Interviewer: What is the target here?

Designer: A PH domain-containing protein from the bacterium Rhodococcus wratislaviensis; the sequence may be just one domain of it. The binder is a nanobody, a single antibody domain that makes contact mainly through three loops, CDR1 to CDR3.

Interviewer: And the site?

Designer: It mixes oily and charged groups. L16 and L18 lie near the acidic D15 and the basic R24, while P105, F110 and W126 form a second greasy area beside D108 and R125. The starting nanobody sets I33 in CDR1 against L16 and L18. In CDR2, T50, Y52 and L55 all meet W126. In CDR3, N97, V98 and Q100 work around V17, T21, D15 and R24.

Interviewer: Here are both sequences, with residues numbered straight along each chain rather than by an antibody scheme.

Target: MLTCNSSDDHKDWVDLVLNTTGIREIYGAQRPSLSGADLHEIRLDRHATSALIRCDLADYPANPPRKYSQRGCNTVQIVLALSEISSLSITGWASTMSVDLAIEPGPDGFTLTCRAVPQLDITARWITLTKISAHRNALRGTG
Starting nanobody: EVQLVESGGGLVQAGGSLRLSCVASGIDLSKVIMAWYRQPPGNERDWVATIYYGLTGYADSVKGRFTVSRDNAKNTLYLQMNSLEPEDTATYYCWDNVNQIWGQGTLVTVSS

Structure prediction before any mutation:
């Protein structure tokens, strides 16, 4: 269940995730959304009870870094690392997965959810942004 | 306006203890992810500890020796540092993850 109605209007995912200075610099005053994300990979690692979530963001920065512009990029990709997972549920899978991801805080950590295909419910102690990259997606006709 | 002011740094002998404080104004620090970082001389800032409500996390190099805590009534973040070693010498910074604000830092020097 996504709860966007906390007492102070917004808790954007960038406020709940660690290591977000880079994504904030790329997007400036624009707050990138996890809605409409293109989910590419979920990678599970039993040794650290961790998962990596790799997805393309729906929104592209208005003032992208020069290196992205020089390469003709139109898409930003991120990797979120979920560490010390205490609960994990994944149901459904497809070759194309456009998802609305949400992150909510709780007493035991942070829960990443998705209500579509796949349905996701993963609770981790911390969620960290470990990678930001860009590429060109030919199916995005803008750019 | 968010401001973070660290204090409590100083010179301490190896094996000693020190408690750092970070007083926040302009936010309720109990509602945001807060962290301690340190910058050894000539090096980049390294993560030390993070706290959010009752959740804490520590770098491997300080686990078991350092404890992060809050006093919500004083809007103050603490770092209790025990069993200090010369490698802990650094400027220690308080970090507000939500507002992306650093404090000015407090210098800790551990002598042998």
């Amino acid at each position: 269940m996504l709860t966007c109605n906390s007492s102070d209007d917004h808790k954007d995912w960038v406020d709940l995730v660690l290591n977000t200075t880079g994504i904030r610099e790329i997007y400036g005053a624009q707050r990138p959304s996890l809605s409409g994300a293109d989910l590419h990979e979920i990678r599970l690692d039993r040794h650290a009870t961790s998962a990596l979530i790799r997805c393309d963001l729906a929104d592209y920065p208005a003032n992208p870094p020069r290196k992205y512009s020089q390469r003709g990029c139109n898409t930003v990709q991120i990797v979120l690392a979920l560490s010390e997972i205490s609960s994990l549920s994944i149901t459904g899978w497809a070759s194309t997965m456009s998802v609305d991801l949400a992150i909510e805080p709780g007493p035991d950590g942070f829960t990443l959810t998705c209500r579509a295909v796949p349905q996701l419910d993963i609770t981790a102690r911390w969620i960290t942004l470990t990678k930001i990259s860009a590429h060109r997606n030919a199916l995005r006709g803008t750019g | 306006e968010v401001q973070l002011v660290e204090s409590g740094g100083g010179l301490v002998q190896a094996g000693g203890s020190l408690r750092l404080s970070c007083v926040a104004s302009g936010i309720d620090l109990s509602k945001v992810i807060m962290a301690w970082y340190r910058q050894p001389p000539g090096n980049e800032r390294d993560w030390v500890a993070t706290i959010y409500y009752g959740l804490t996390g520590y770098a491997d190099s300080v686990k078991g020796r350092f404890t992060v805590s809050r006093d919500n009534a004083k809007n103050t973040l603490y770092l209790q540092m025990n069993s200090l070693e010369p490698e802990d010498t650094a400027t220690y910074y308080c970090w507000d993850n939500v507002n992306q604000i650093w404090g000015q830092g407090t210098l800790v020097t551990v002598s042998s």

Designer: Nothing here is measured: the structures are modelled, and each mutation's effect is inferred from how a structure predictor rates the interface. Whether any design really binds is unknown.

Interviewer: The first design carries G54A + T56I, both in CDR2. What do those positions do?

Designer: G54 has no steady target contact, while T56 forms a hydrogen bond to the target's R125 through its backbone. Predicted affinity falls, so the parent stays. A54 still touches nothing steadily, and I56 only grazes R125 and W126. The lost hydrogen bond probably matters, since an oily side chain can't replace it, but the pair was tested together.

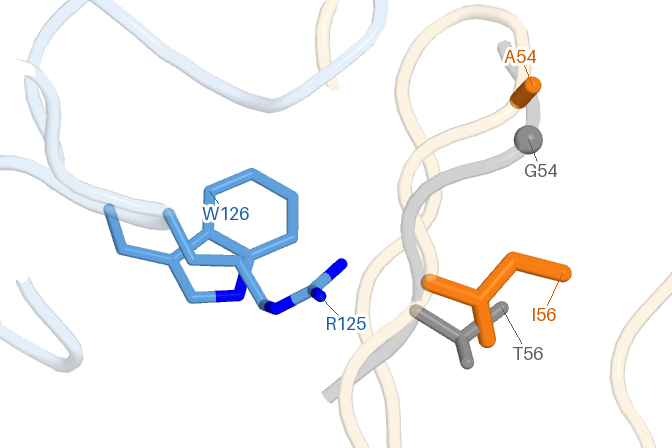
Close-up of G54A + T56I near the target's R125 and W126, with the old side chains gray, the new ones orange and the target blue. Only one of the repeated predictions is pictured each time, with dashes for its possible hydrogen bonds; the discussion ignores those that don't recur across predictions.

Interviewer: Next is L55S + V98A, one mutation in CDR2 and one in CDR3.

Designer: In the parent, L55 packs against D108, G109 and W126. V98 leans on D15, and its backbone hydrogen-bonds to R24. The modelled interface deteriorates badly, and the parent is kept. The predictor no longer places the complex reliably, so there are no new contacts to read. Serine is small and polar, which probably suits W126 poorly, though V98A may share the blame.

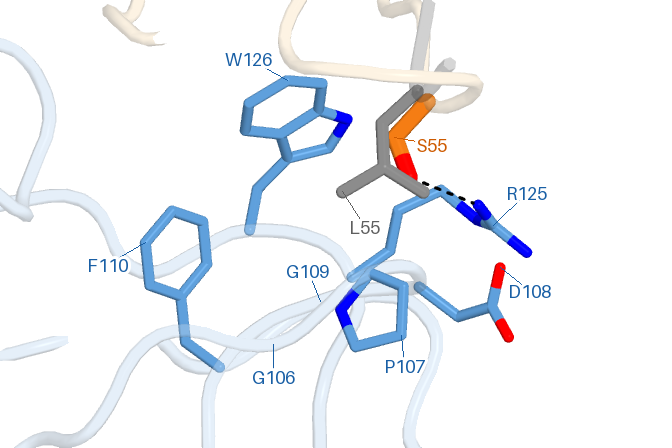
Close-up of L55S beside the target's D108, G109 and W126.

Interviewer: Then L55P + V98I, at the same two positions.

Designer: The old contacts are the ones just described, as the parent hasn't changed. This design is strongly disfavored by the calculation and is dropped. Again the binding pose is uncertain. Isoleucine is still oily and slightly larger than valine, so polarity can't explain the drop at 98, and the test can't separate the two mutations.

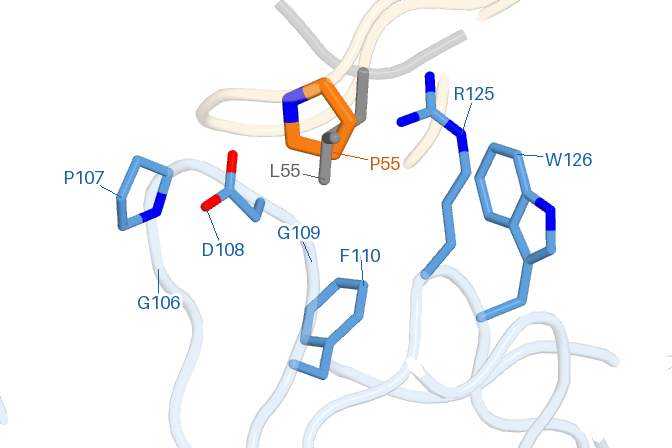
Close-up of L55P beside the target's D108, G109 and W126.

Interviewer: Proline returns at 55 in the next design, I33P + L55P.

Designer: I33 packs on L16 and L18, and L55 on D108, G109 and W126. Predicted affinity drops sharply, leaving the parent in place. No trustworthy arrangement of the complex emerges. Proline is smaller than either residue it replaces, so lost oily contact is a plausible cause, but neither position is isolated.

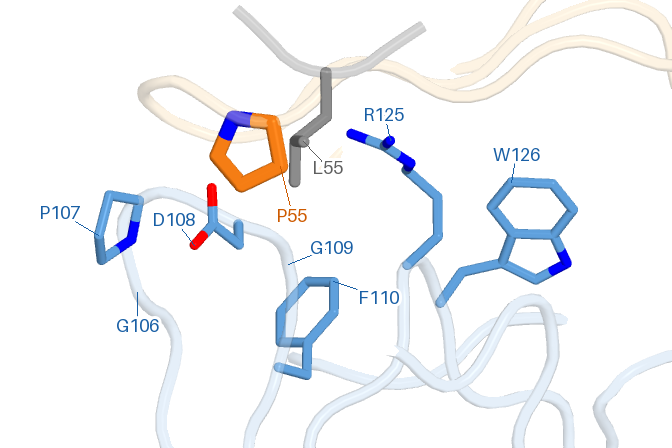
Close-up of L55P, from the design I33P + L55P, beside the target's D108, G109 and W126.

Interviewer: What about G54S + V98A?

Designer: G54 has no steady partner; V98 has its packing on D15 and its backbone bond to R24. The calculation disfavors the pair, plainly though not drastically, and the parent is unchanged. S54 finds no steady contact either. A98 keeps the backbone bond but loses the packing on D15, as might be expected of a smaller side chain. That loss is the likelier cause, not a proven one.

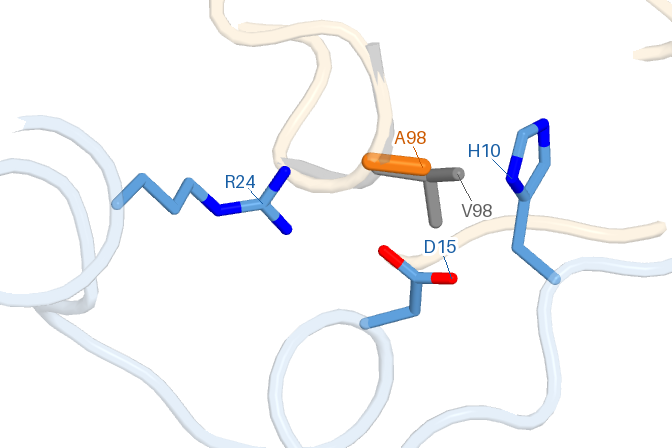
Close-up of V98A near the target's D15 and R24.

Interviewer: Now V32Y + Y53R, in CDR1 and CDR2.

Designer: Neither V32 nor Y53 has a steady target contact. With both mutations the modelled interface improves, and this design becomes the parent. Y32 now packs on the target's D9, and R53 forms a salt bridge with D8. A positive arginine facing an acidic stretch is sensible chemistry, but how much each mutation contributes is unknown.

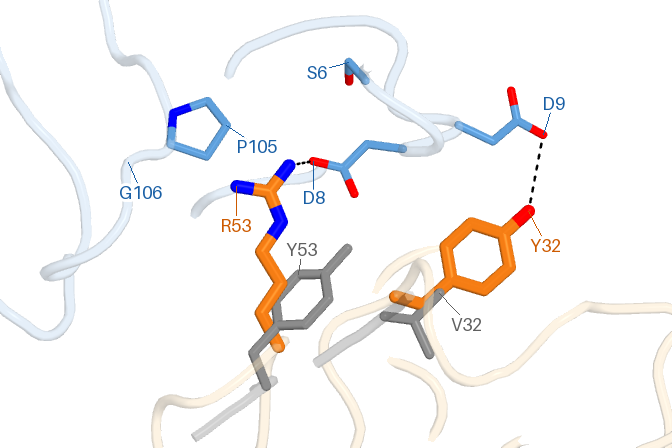
Close-up of V32Y + Y53R near the target's D8 and D9.

Interviewer: The next design takes that parent and adds Y52R + N97Q.

Designer: Y52 packs on P105, F110 and W126. N97 uses its side chain to hydrogen-bond the backbone of V17, and its own backbone to bond R24. Predicted affinity falls steeply, and the parent holds its place. The pose can't be trusted. Trading an aromatic ring for a charged chain in an oily area is one likely problem; the longer side chain at 97 may be another.

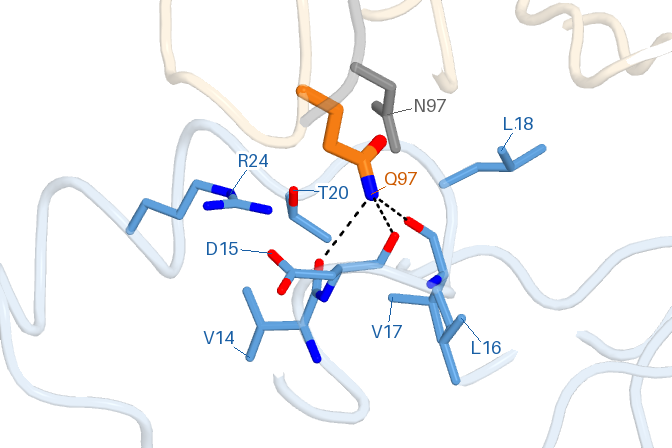
Close-up of N97Q near the target's V17 and R24.

Interviewer: V98A + Q100S changes two CDR3 residues.

Designer: V98 packs on D15 and bonds R24 through its backbone, while Q100 hydrogen-bonds T21 and packs on R24. The calculation strongly disfavors the change, so it isn't carried forward. A98 retains only its backbone bond, and S100 has little more than a brush with R24. Both new side chains are smaller, which probably explains the thinner contact, but the loss can't be divided between them.

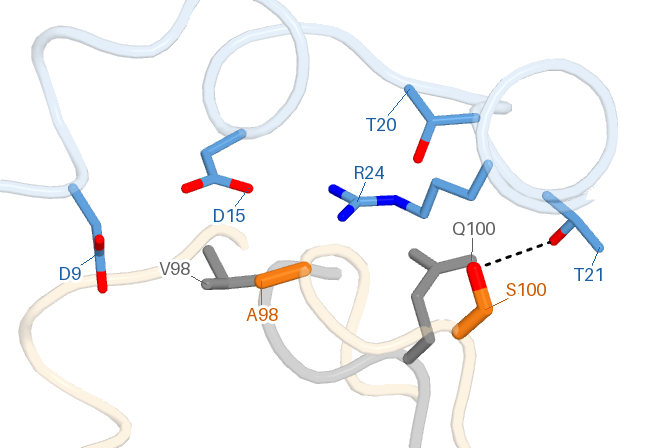
Close-up of V98A + Q100S near the target's D15, T21 and R24.

Interviewer: Then I33L + L55V, which exchanges one oily residue for another at each position.

Designer: I33 sits on L16 and L18, L55 on D108, G109 and W126. The pair is favored by the calculation and becomes the new parent. L33 keeps both leucines, while V55 holds D108 and G109 and picks up R125 in place of W126. Nearby, W47 now packs on L18 and W126, T50 moves from W126 to L18, and Y52 lets go of W126. The added contact from W47's large aromatic side chain may help, though this design doesn't show which mutation matters.

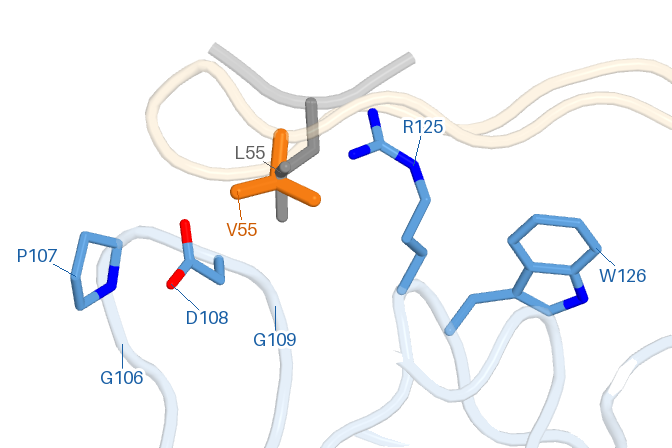
Close-up of L55V near the target's D108, G109, R125 and W126.

Interviewer: L33I comes alone, putting isoleucine back while V55 stays.

Designer: L33 packs on L16 and L18. Predicted affinity falls by a wide margin, so L33 remains in the parent. I33 touches the same two leucines, but W47 loses L18 and W126, T50 swings back to W126, and Y52 and V55 now reach W126 as well. Leucine therefore matters when valine is at 55. Its own contacts don't say why; the loss of W47's packing is a possible reason.

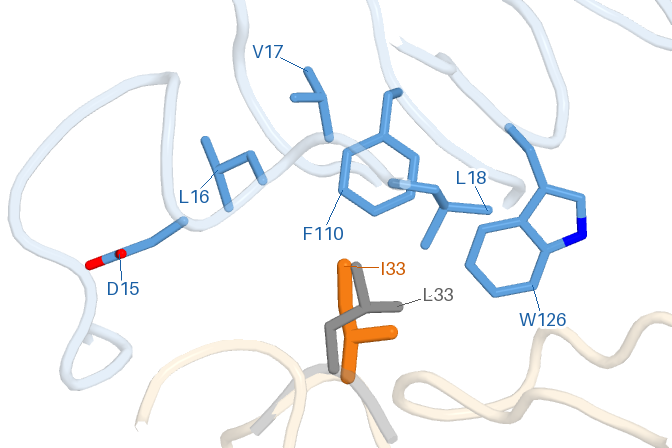
Close-up of L33I near the target's L16, L18 and W126.

Interviewer: Next, Y52I + T56Y, both in CDR2.

Designer: In this parent Y52 packs on L16, P105 and F110, and the backbone of T56 bonds R125. The modelled interface worsens greatly, and the design is set aside. The predictor settles on no dependable pose. Isoleucine is oily but has no aromatic ring, so part of the loss may come from there. T56Y, a much bulkier side chain, could equally contribute.

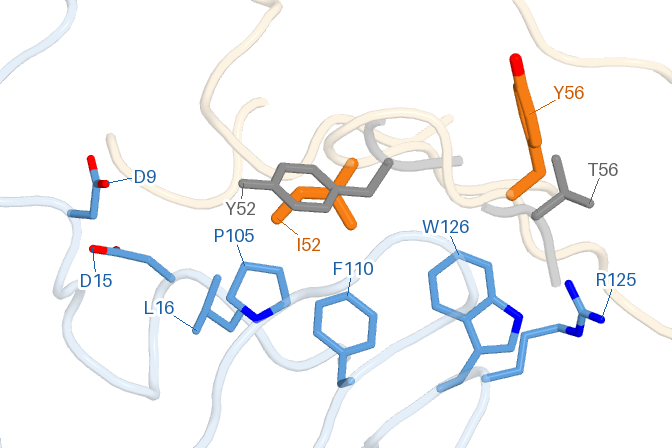
Close-up of Y52I + T56Y near the target's L16, P105, F110 and R125.

Interviewer: K31T is another single mutation, in CDR1.

Designer: K31 packs on the target's D9. The calculation favors threonine, and K31T joins the parent. Yet T31 only skims D9, and the neighboring Y32 loses its packing there too. On charge alone, a lysine beside an aspartate looks useful, so the listed contacts do not explain this gain.

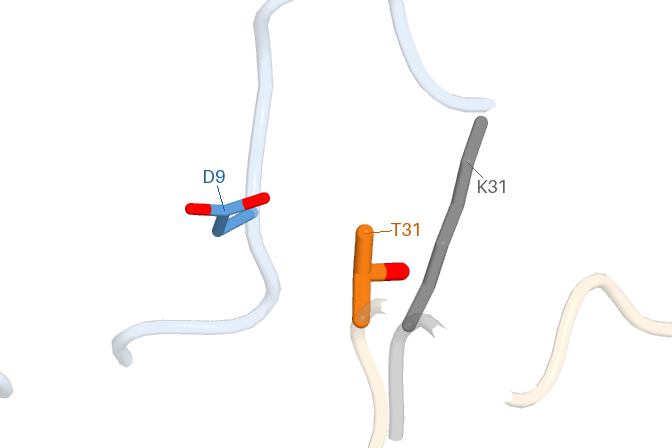
Close-up of K31T near the target's D9.

Interviewer: The following design has L33N + V98T.

Designer: L33 covers L16 and L18; V98 packs on D15, with its backbone bonded to R24. Predicted affinity declines heavily, so neither mutation is kept. No firm pose remains. Asparagine is polar where the target offers two leucines, a likely mismatch, but V98T was changed alongside it.

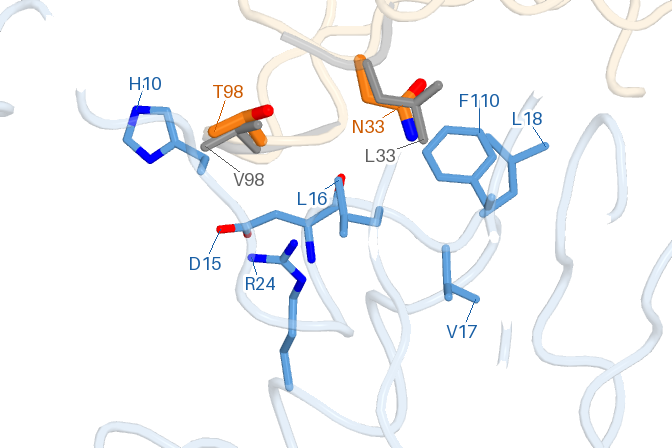
L33N + V98T laid onto the earlier design's pose, near the target's D15, L16, L18 and R24.

Interviewer: What does Y32R + V98H replace?

Designer: Y32 has had no steady target contact since K31T, while V98 still has D15 and R24. The modelled interface deteriorates severely, and the parent stands. With the complex placed so uncertainly, the contacts give no clear reason. Histidine is larger and more polar than valine, which may be a poor fit at 98, but Y32R is not cleared.

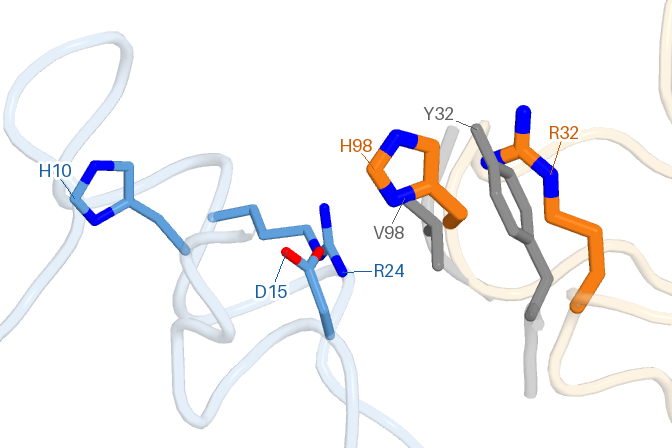
Close-up of Y32R + V98H near the target's D15 and R24.

Interviewer: And T50S + N97K?

Designer: T50 packs on L18. The side chain of N97 now bonds the backbones of both D15 and V17, and its backbone still bonds R24. This design is heavily disfavored, and the parent is retained. The model gives no reliable placement. Lysine is longer than asparagine and brings a positive charge close to R24, a plausible fault, though T50S is also present.

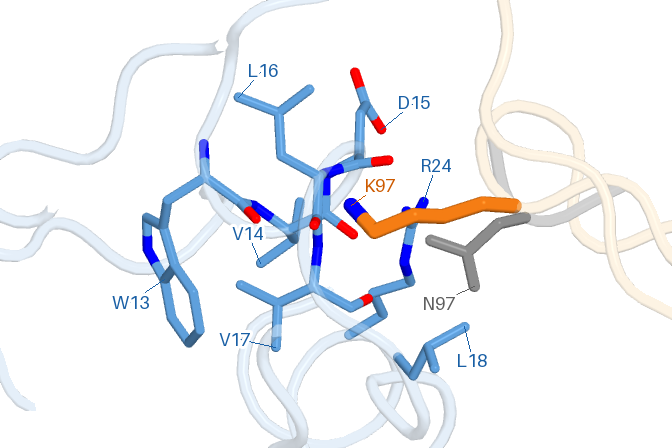
N97K laid onto the earlier design's pose, near the target's D15, V17 and R24.

Interviewer: R53L + N97Y changes position 97 again.

Designer: R53's salt bridge is with D9 in this parent, and N97 has the bonds to D15, V17 and R24. Predicted affinity plunges, and both original residues stay. The pose is lost to uncertainty. Leucine cannot form a salt bridge, and tyrosine is far bulkier than asparagine; either change could be responsible.

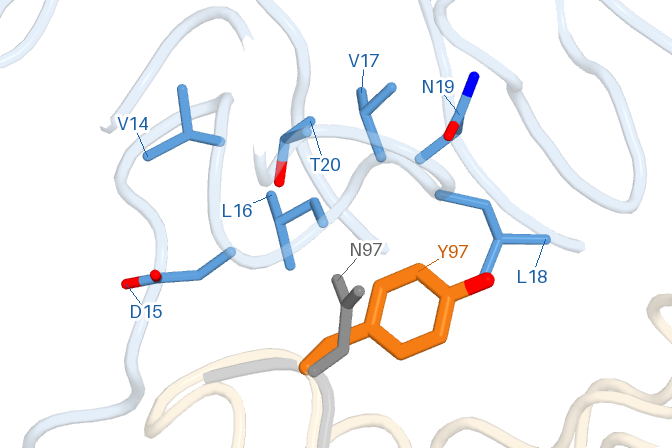
N97Y laid onto the earlier design's pose, near the target's D15 and V17.

Interviewer: L33Y tests position 33 by itself.

Designer: L33 packs on L16 and L18. Tyrosine is strongly disfavored by the calculation, so leucine is kept. The predictor finds no convincing pose. Since this is a single mutation, the loss belongs to position 33. Tyrosine's greater size is the likely obstacle.

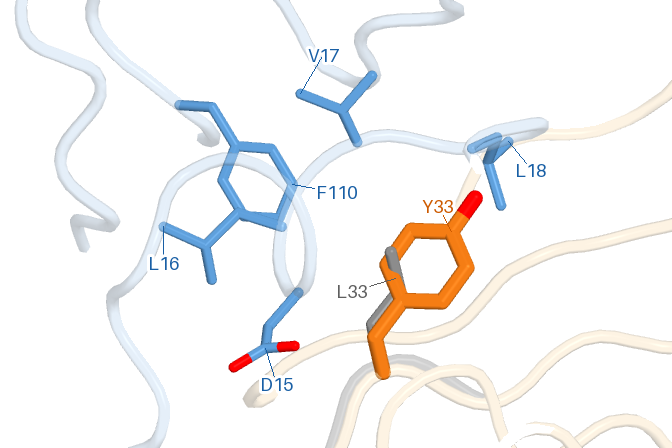
L33Y laid onto the earlier design's pose, near the target's L16 and L18.

Interviewer: And T31R + Y52V?

Designer: T31 makes only slight contact with D9, while Y52 packs on L16, P105 and F110. The modelled interface suffers a large loss, and the parent is unchanged. Once more, the placement is unreliable. Valine is smaller than tyrosine and lacks its ring, so lost packing is a fair inference, but T31R can't be ruled out.

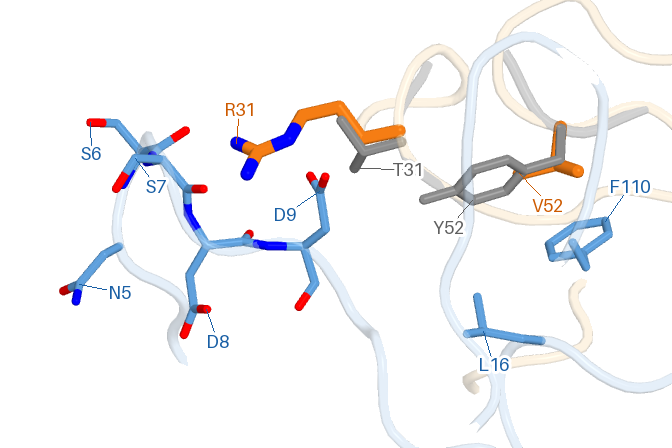
T31R + Y52V laid onto the earlier design's pose, near the target's D9, L16 and F110.

Interviewer: Where does the series end up?

Designer: The best design is the parent that K31T produced. It carries K31T, V32Y, I33L, Y53R and L55V, and its modelled interface is rated far better than the start's.

Final nanobody: EVQLVESGGGLVQAGGSLRLSCVASGIDLSTYLMAWYRQPPGNERDWVATIYRGVTGYADSVKGRFTVSRDNAKNTLYLQMNSLEPEDTATYYCWDNVNQIWGQGTLVTVSS

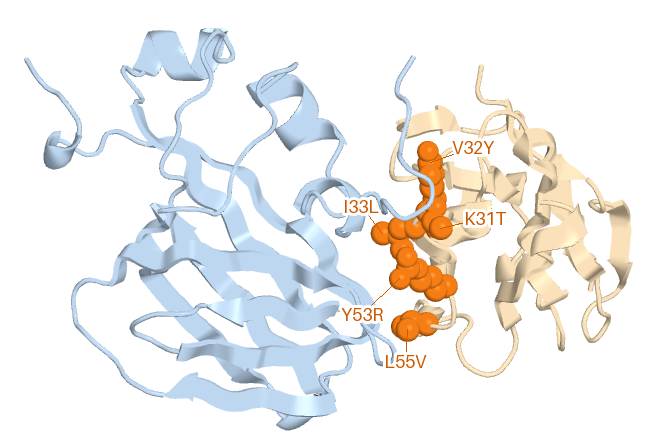
The whole final complex, with the target pale blue, the nanobody pale orange and the side chains that differ from the start shown as orange spheres.

Interviewer: So what does this target want from a binder?

Designer: The predictions favor leucine at 33, against the target's L16 and L18. With V55 present, isoleucine and tyrosine each fail there alone, so being oily isn't enough. W47 supports the same area by packing on L18 and W126.

Interviewer: And in CDR2?

Designer: The predictions favor keeping the aromatic Y52 over L16, P105 and F110. Arginine, isoleucine and valine all did badly there, though always with a second mutation. At 55, a modest oily side chain looks suitable: valine works beside L33, while serine and proline appeared only in losing pairs. R53 offers a positive charge to the acidic D8 and D9, but its separate value is unproven. T56 is best left alone, given its bonds to R125.

Interviewer: CDR3?

Designer: Keep N97, whose compact polar side chain bonds the backbones of D15 and V17. Glutamine, lysine and tyrosine all came with large predicted losses, again in pairs. V98 is also best kept: no replacement succeeded, whether smaller, larger or more polar, but none was tested alone. Q100 reaches T21 and R24, and its one replacement, serine, came with V98A.

Interviewer: What should a designer avoid?

Designer: The predictions advise against polar or bulky residues facing L16 and L18, and against giving up the ring at 52. They also warn against judging by contact alone: K31T touches less of the target, yet is predicted to be better.